A tryptophan on a helix of the target, a YgjP-like metallopeptidase domain-containing protein from Methylococcales, lies beside an exposed strand edge and near a cluster of arginines. A 66-residue minibinder is modelled against this site. All structures and binding effects here are computed estimates, not measurements.

Target: MEHSLPPYRLRRSPRAKYLRLLIRPDGIEVVVPTGLSDATVLAFVRQHGGWAQARLEELLARLAKLRQGQAERFPAEGGSVPLEGRETPLFIEETGGSRIRVSLEDQGLRLILPRTCGADRDRYVRDALFGWMKRRLPGRVTELIERHAPLHGLYPRQLRIKSMRTRWGSCGPANDINLNWLLGLAPLSVLEYVVVHELCHIRHRNHSRDFWELVAAHLPDWRQERQWLEAHGGGLIQRFDPAFR

Starting binder: MEIKTAKELLDSLSPEDREEFLDVLRETIDDEAEEGELDPDAAAVLAVKPGKGFVFFFSLEGFFWI

Folding the sequences together gives this model.
């Protein structure tokens, strides 16, 4: 120890009864009860900061390993995107306006961007694709939910499309389903697997044998789709997720 | 990853410690919901009760069926 604490943010929460250390890619957050003294907080961080730093380093190493996938930085011009797992030509048109637009055409995906985006062009392209996928992906997922939900009564409350750094989906306690927008770039069978996976969490809040038997009842070949994500998912995250750096 | 998931830790605890851990889980989930979107894949949690000397180390991986 070099006499320094790891960098951290402090949050005093009126709801907290415990001191908690949360590890995220952007750093360490310490959450404490509102009335706790600064000295007690500092002692807690001194005692546990080594653990927190080690866990942060482990998380960042896992994310860096995902980046070692063959993905290159997203090309801003003349490239392609793997729409539903199929490489689709990307055509960028710069205009004098501030409008951002994405449309799928017979020849490929057309993006209209402001000419003033300059050095941030790659960020504008990623943001445009994200916004477009938030509009497109729910239709695909709704069709899958309509097919699968009735089979075992697995009805979600609502669907959200999100940017997620280390997950493809989640199911909340109110049965809200969240899906990574990057699933729109995976084969439809992979999207179906993730949808089924999250629907099954409505019944089983764990990854028990009963959970996987329910997944298999919906998709007997689910292991192939999980294997695809293990082999190719890191590449999609690294290529298209700006939070991944 | 060497730390236990919340599920694995819950299964390994005595009845008394299990009740305390469930309380920690509820606080973590409820408190972080007020702060917006928690990424359970990125979260590792250490929780300590002031003055009681207990510590839980776990990840939220697989737990956000919430």
């Amino acid at each position: 120890m070099e006499h320094s604490l790891p960098p951290y943010r402090l949050r005093r929460s009126p709801r907290a009864k415990y001191l908690r250390l949360l590890i995220r890619p952007d750093g360490i957050e310490v959450v404490v009860p509102t009335g706790l003294s600064d000295a007690t907080v500092l002692a807690f961080v001194r005692q546990h900061g080594g653990w927190a730093q080690a866990r942060l380093e482990e998380l960042l190493a896992r994310l860096a390993k995902l980046r070692q996938g063959q993905a290159e930085r997203f090309p801003a011009e003349g490239g392609s995107v793997p729409l539903e797992g199929r490489e689709t030509p990307l055509f960028i048109e710069e205009t004098g306006g501030s409008r951002i637009r994405v449309s799928l055409e017979d020849q490929g995906l057309r993006l209209i961007l402001p000419r003033t985006c300059g050095a941030d062009r790659d960020r504008y392209v990623r943001d445009a694709l994200f916004g477009w996928m938030k509009r497109r992906l729910p239709g695909r997922v709704t069709e899958l939910i309509e097919r699968h939900a009735p089979l075992h009564g697995l009805y979600p409350r609502q669907l959200r499309i999100k940017s997620m750094r280390t997950r493809w989906g989640s199911c909340g306690p109110a049965n809200d389903i969240n899906l990574n927008w990057l699933l729109g770039l995976a084969p439809l069978s992979v999207l179906e697997y993730v949808v089924v996976h999250e629907l099954c969490h409505i019944r089983h809040r764990n990854h028990s044998r009963d959970f996987w038997e329910l997944v298999a009842a919906h998709l007997p070949d689910w292991r192939q789709e999980r294997q695809w994500l293990e082999a190719h998912g890191g590449g999609l995250i690294q290529r298209f997720d700006p939070a991944f750096r | 990853m060497e730390i236990k998931t919340a599920k694995e830790l819950l299964d390994s605890l005595s009845p008394e410690d299990r009740e305390e851990f469930l309380d920690v889980l509820r606080e973590t989930i409820d408190d972080e919901a007020e702060e917006g979107e928690l990424d359970p894949d990125a979260a590792a949690v250490l929780a300590v009760k002031p003055g009681k000397g207990f510590v839980f180390f776990f990840s939220l991986e697989g737990f956000f069926w919430i």

Binder residues 44, 46 and 48 pair with the backbone of target I23, L21 and L19, placing binder L46 against that tryptophan, W51. An acidic binder helix faces target Y18, R11, R15 and R20. Each mutant edits the baseline, the best binder so far.

In what direction, if any, would A44M move binding?

Prediction: Upward. Methionine keeps alanine's backbone hydrogen bond to target I23 and trades contact with W51 for R55 and L59. Its longer reach may help, though the binder also shifts and gains salt bridges to target R165 and R167. A44M enters the baseline.

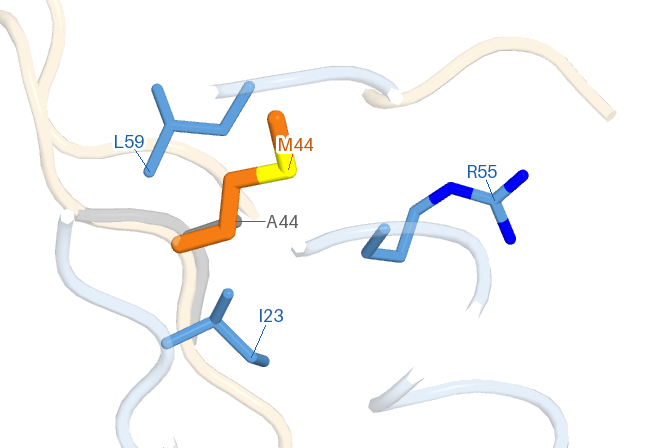
A44M beside target I23, R55 and L59, with the old side chain gray, the new one orange and target residues blue. The close-ups each come from a single predicted structure, whose polar contacts are dashed; the text counts only contacts that most of the models share.

How does L46I alter the interaction?

Prediction: It is greatly diminished. Leucine nestles among target F44, H48 and W51, whereas the mutant cannot be placed reliably. Isoleucine is equally hydrophobic but branches nearer the backbone, suggesting that this pocket selects for shape.

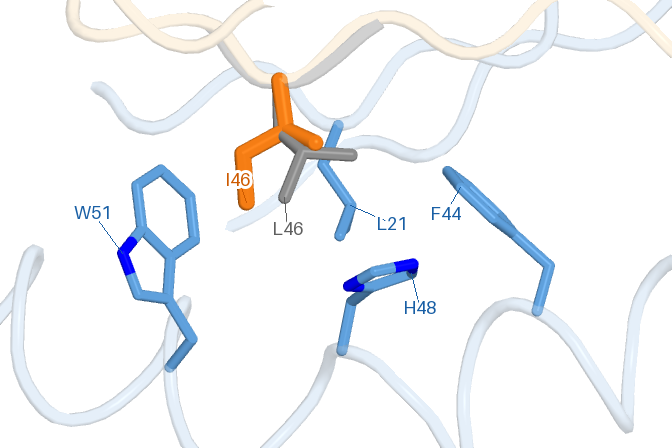
L46I with target L21, F44, H48 and W51.

Does A42Y reduce the binder's affinity?

Prediction: Yes, affinity seems to decrease. In this binder loop, alanine touches target P25 and L63, while tyrosine keeps only P25. The binder moves and loses its salt bridges to target R165 and R167, perhaps to accommodate the ring in this background.

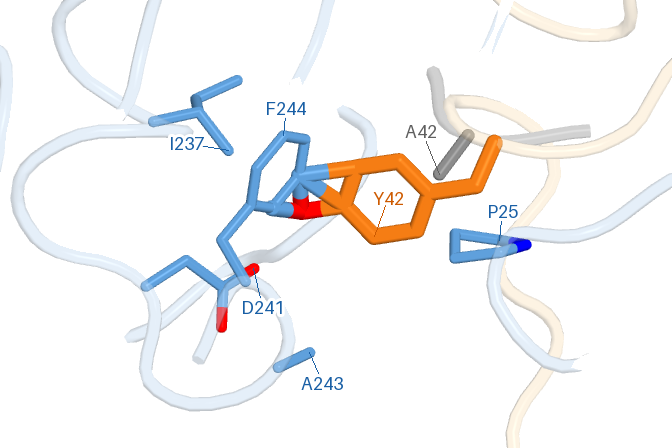
A42Y with target P25, I237, D241 and F244.

Do A42Y, V48K, F57P and F63Y together strengthen the binder's hold?

Prediction: Yes, binding strengthens. Binder Y42 now meets target P25, L59, L63 and L66, a hydrophobic patch suited to a ring. On the binder's strands, K48 and P57 preserve contacts with target F44 and W51 respectively, while binder Y63 has no lasting partner. Since A42Y alone hurts, its effect appears to depend on context. All four edits join the baseline.

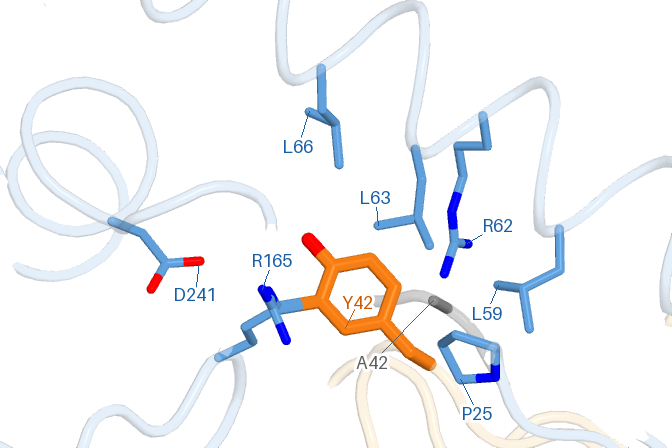
A42Y with target P25, L59, L63 and L66.

Which way, if any, would D31N, A47E and K49I move binding?

Prediction: Sharply downward. No dependable bound arrangement emerges. Neutral asparagine cannot replace binder D31's salt bridges to target R11, R15 and R20, a plausible cost. However, A47E also adds charge to the pairing strand, and K49I alters a neighbor of target Y18.

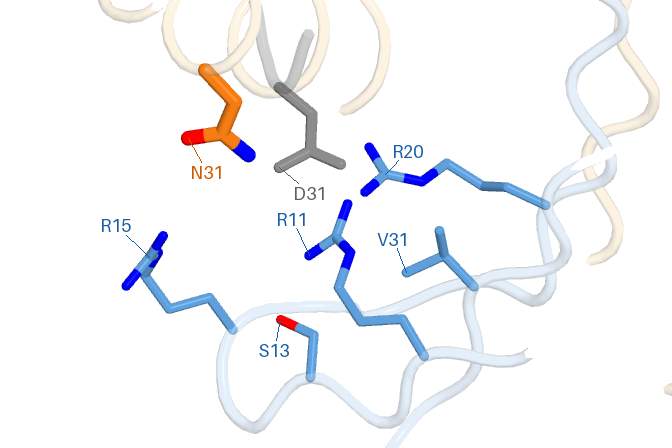
D31N with target R11, S13, R15 and R20.

How do D23L, E34R, L38E and P57L alter the interaction?

Prediction: It is diminished. Binder position 34 still touches target R15, but now brings positive charge near R15, R157 and R160, possibly outweighing a new salt bridge to D176. Binder L23 loses target Y18 as the pose changes. Binder E38 gains a hydrogen bond to target R24, and L57 stays on target W51.

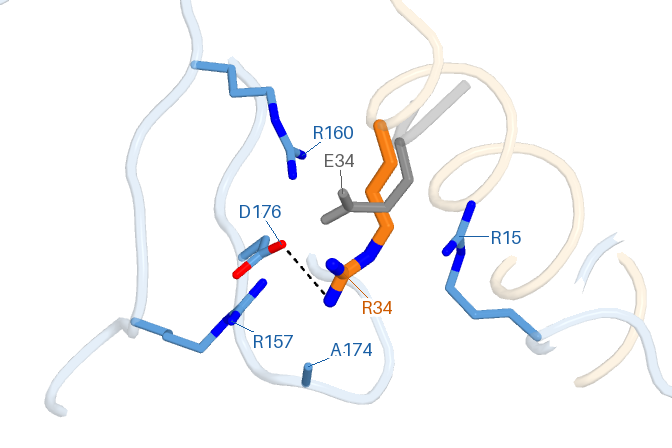
E34R with target R15, R157, R160 and D176.

Do A33W, P40Q and L46Y reduce affinity?

Prediction: Yes, it seems to fall steeply. Binder Y46 retains the pocket contacts and adds a hydrogen bond to target H48, while binder W33 and Q40 find new partners. But the binder shifts, separating its Y42 from target L63 and its M44 from target L59. Added contacts need not mean a better fit.

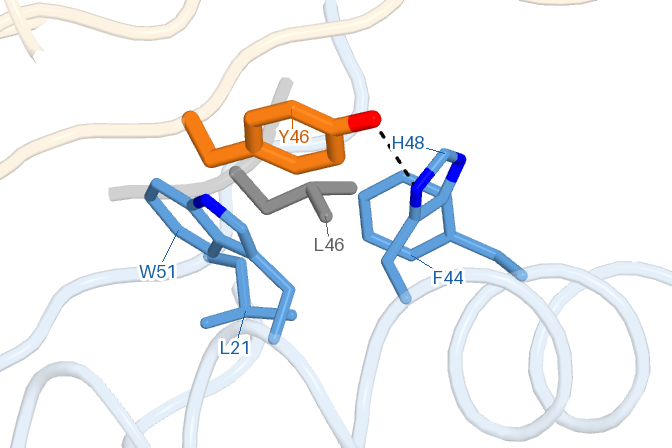
L46Y with target L21, F44, H48 and W51.

Do A33E, E35R and W65E strengthen the binder's hold?

Prediction: Yes, binding strengthens. On the binder helix, E33 gains contact with target G172, and position 35 leaves target R11 and R15 for R24, while binder E34 takes up a salt bridge to R15. Binder position 65 gives up target R167. With the new arginine near like charges, the contacts do not readily explain the gain. The baseline takes all three edits.

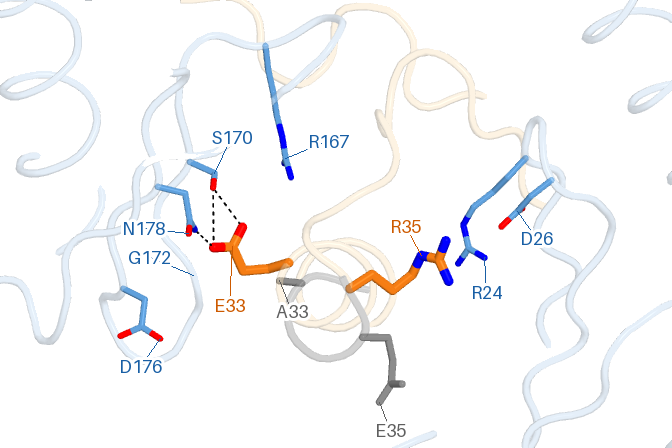
E35R and A33E with target R24, D26, S170 and G172.

In what direction, if any, would E33R, M44G, Y63K and I66F move binding?

Prediction: Far downward. Glycine keeps the backbone bond to target I23 but loses methionine's packing against I23 and R55, and may loosen the strand. Binder R33 also loses target G172, and neither K63 nor F66 settles on the target, so the blame may be shared.

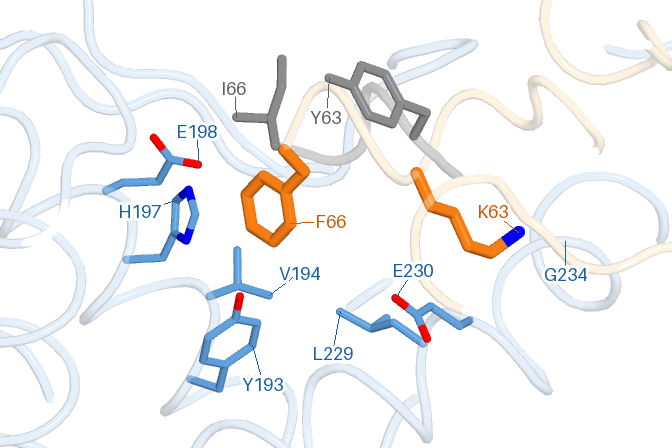
I66F and Y63K with target Y193, H197 and L229.

How do E20W, D39L, L46N and P50I alter the interaction?

Prediction: It is severely diminished. The mutant has no reliable placement. L46N puts a polar amide where leucine meets the aromatic pocket, a likely penalty. The other edits replace residues touching target Y18, R165, L19 and L36.

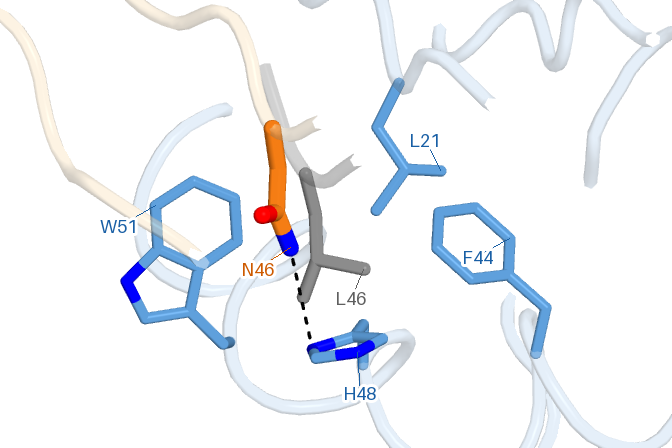
L46N with target L21, F44, H48 and W51.

Do V24L, M44W, L46I and E61W reduce affinity?

Prediction: Yes, it seems to drop greatly. Binder L24 and W44 reach more of the target, but I46 loses target F44, and E61W removes a salt bridge to target R62. L46I is the leading suspect because it is damaging alone.

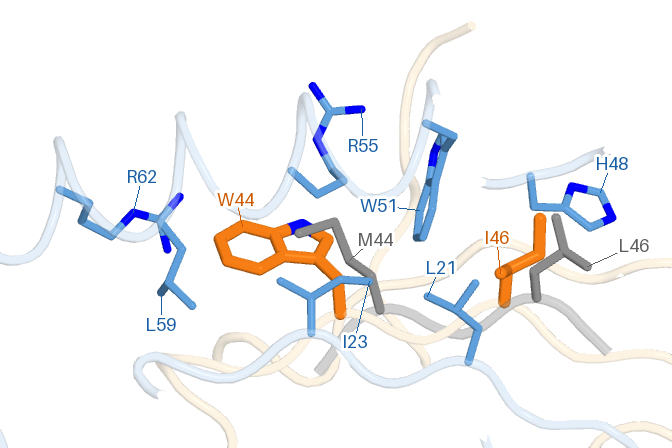
M44W and L46I with target L21, I23, W51 and R55.

Do I3F, K49R and F64L strengthen the binder's hold?

Prediction: No, binding gets weaker. These loop positions keep their respective target partners, W51, Y18 and R167, with F3 adding target R55 and L64 adding target S170. Binder E20 loses its hydrogen bond to target Y18, but the contacts offer little other explanation.

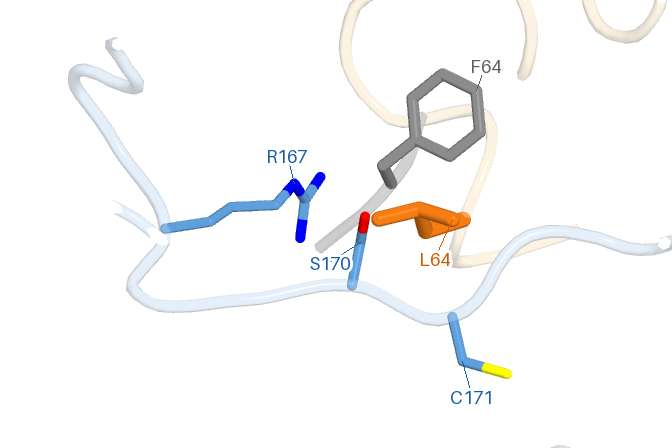
F64L with target R167, S170 and C171.

Which way, if any, would E20S, E32V, E34Q and L46M move binding?

Prediction: Steeply downward. Removing the helix glutamates costs a hydrogen bond to target Y18 and salt bridges to R24 and R15. Methionine keeps leucine's partners, so lost charge pairing is a plausible cause, though a poorer pocket fit remains possible.

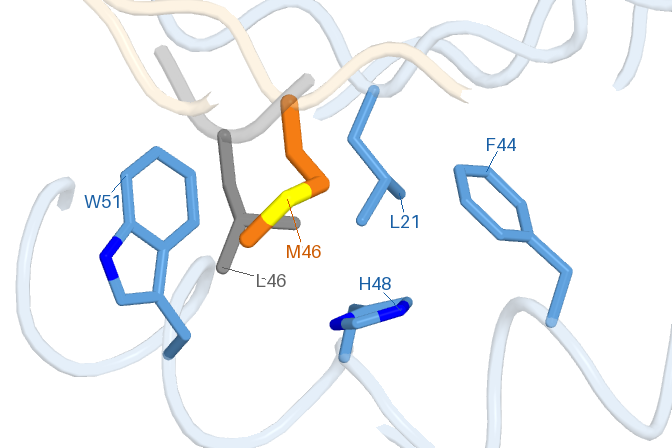
L46M with target L21, F44, H48 and W51.

How does F64L alone alter the interaction?

Prediction: It is essentially unaltered. Either side chain rests against target R167, so the ring seems dispensable. This points toward I3F, K49R or the combination as the trouble in the earlier triple mutant. The baseline keeps F64.

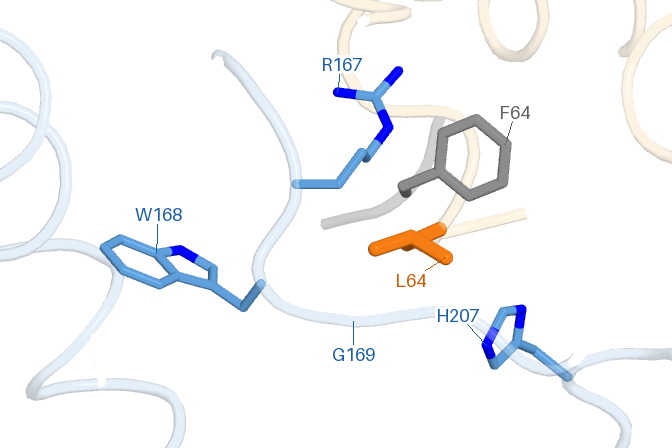
F64L with target R167, W168, G169 and H207.

Do E20V, D39T, K49Y and V55R reduce affinity?

Prediction: Yes, it seems to decrease sharply. In the baseline, binder E20 and K49 both touch target Y18, D39 meets target R165, and V55 grazes target H48. Valine cannot supply E20's side-chain hydrogen bonding, but without a trustworthy mutant pose the cause stays open.

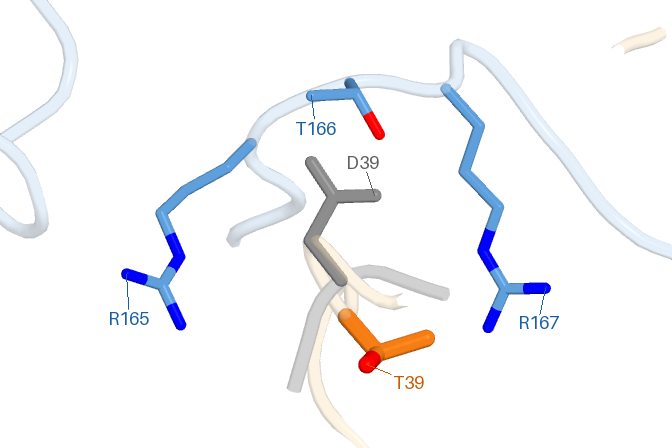
D39T with target R165, T166 and R167.

The best design overall carries A33E, E35R, A42Y, A44M, V48K, F57P, F63Y and W65E. Its interface is confidently modelled, and it is predicted to bind far better than the starting binder.

Final binder: MEIKTAKELLDSLSPEDREEFLDVLRETIDDEEERGELDPDYAMVLAKKPGKGFVFPFSLEGYFEI

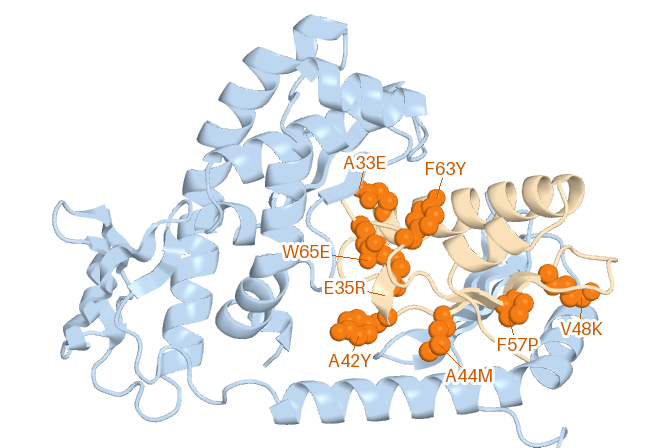
The final complex, with the target pale blue, the binder pale orange and side chains that differ from the start as orange spheres.

The predictions favor a binder strand paired with target L19, L21 and I23. They prefer leucine at binder position 46, among target F44, H48 and W51, and methionine over alanine at binder position 44, reaching target R55. Tyrosine at binder position 42 suits the patch around target P25 and L63, but is favored only alongside other edits.

Combined edits suggest, less directly, keeping acidic binder residues at 31, 32 and 34 against the target's arginines, and binder E20 and K49 against target Y18. The predictions discourage replacing binder L46, even with isoleucine, and disfavor mutants that strip the side chain from binder position 44 or neutralize those helix acids.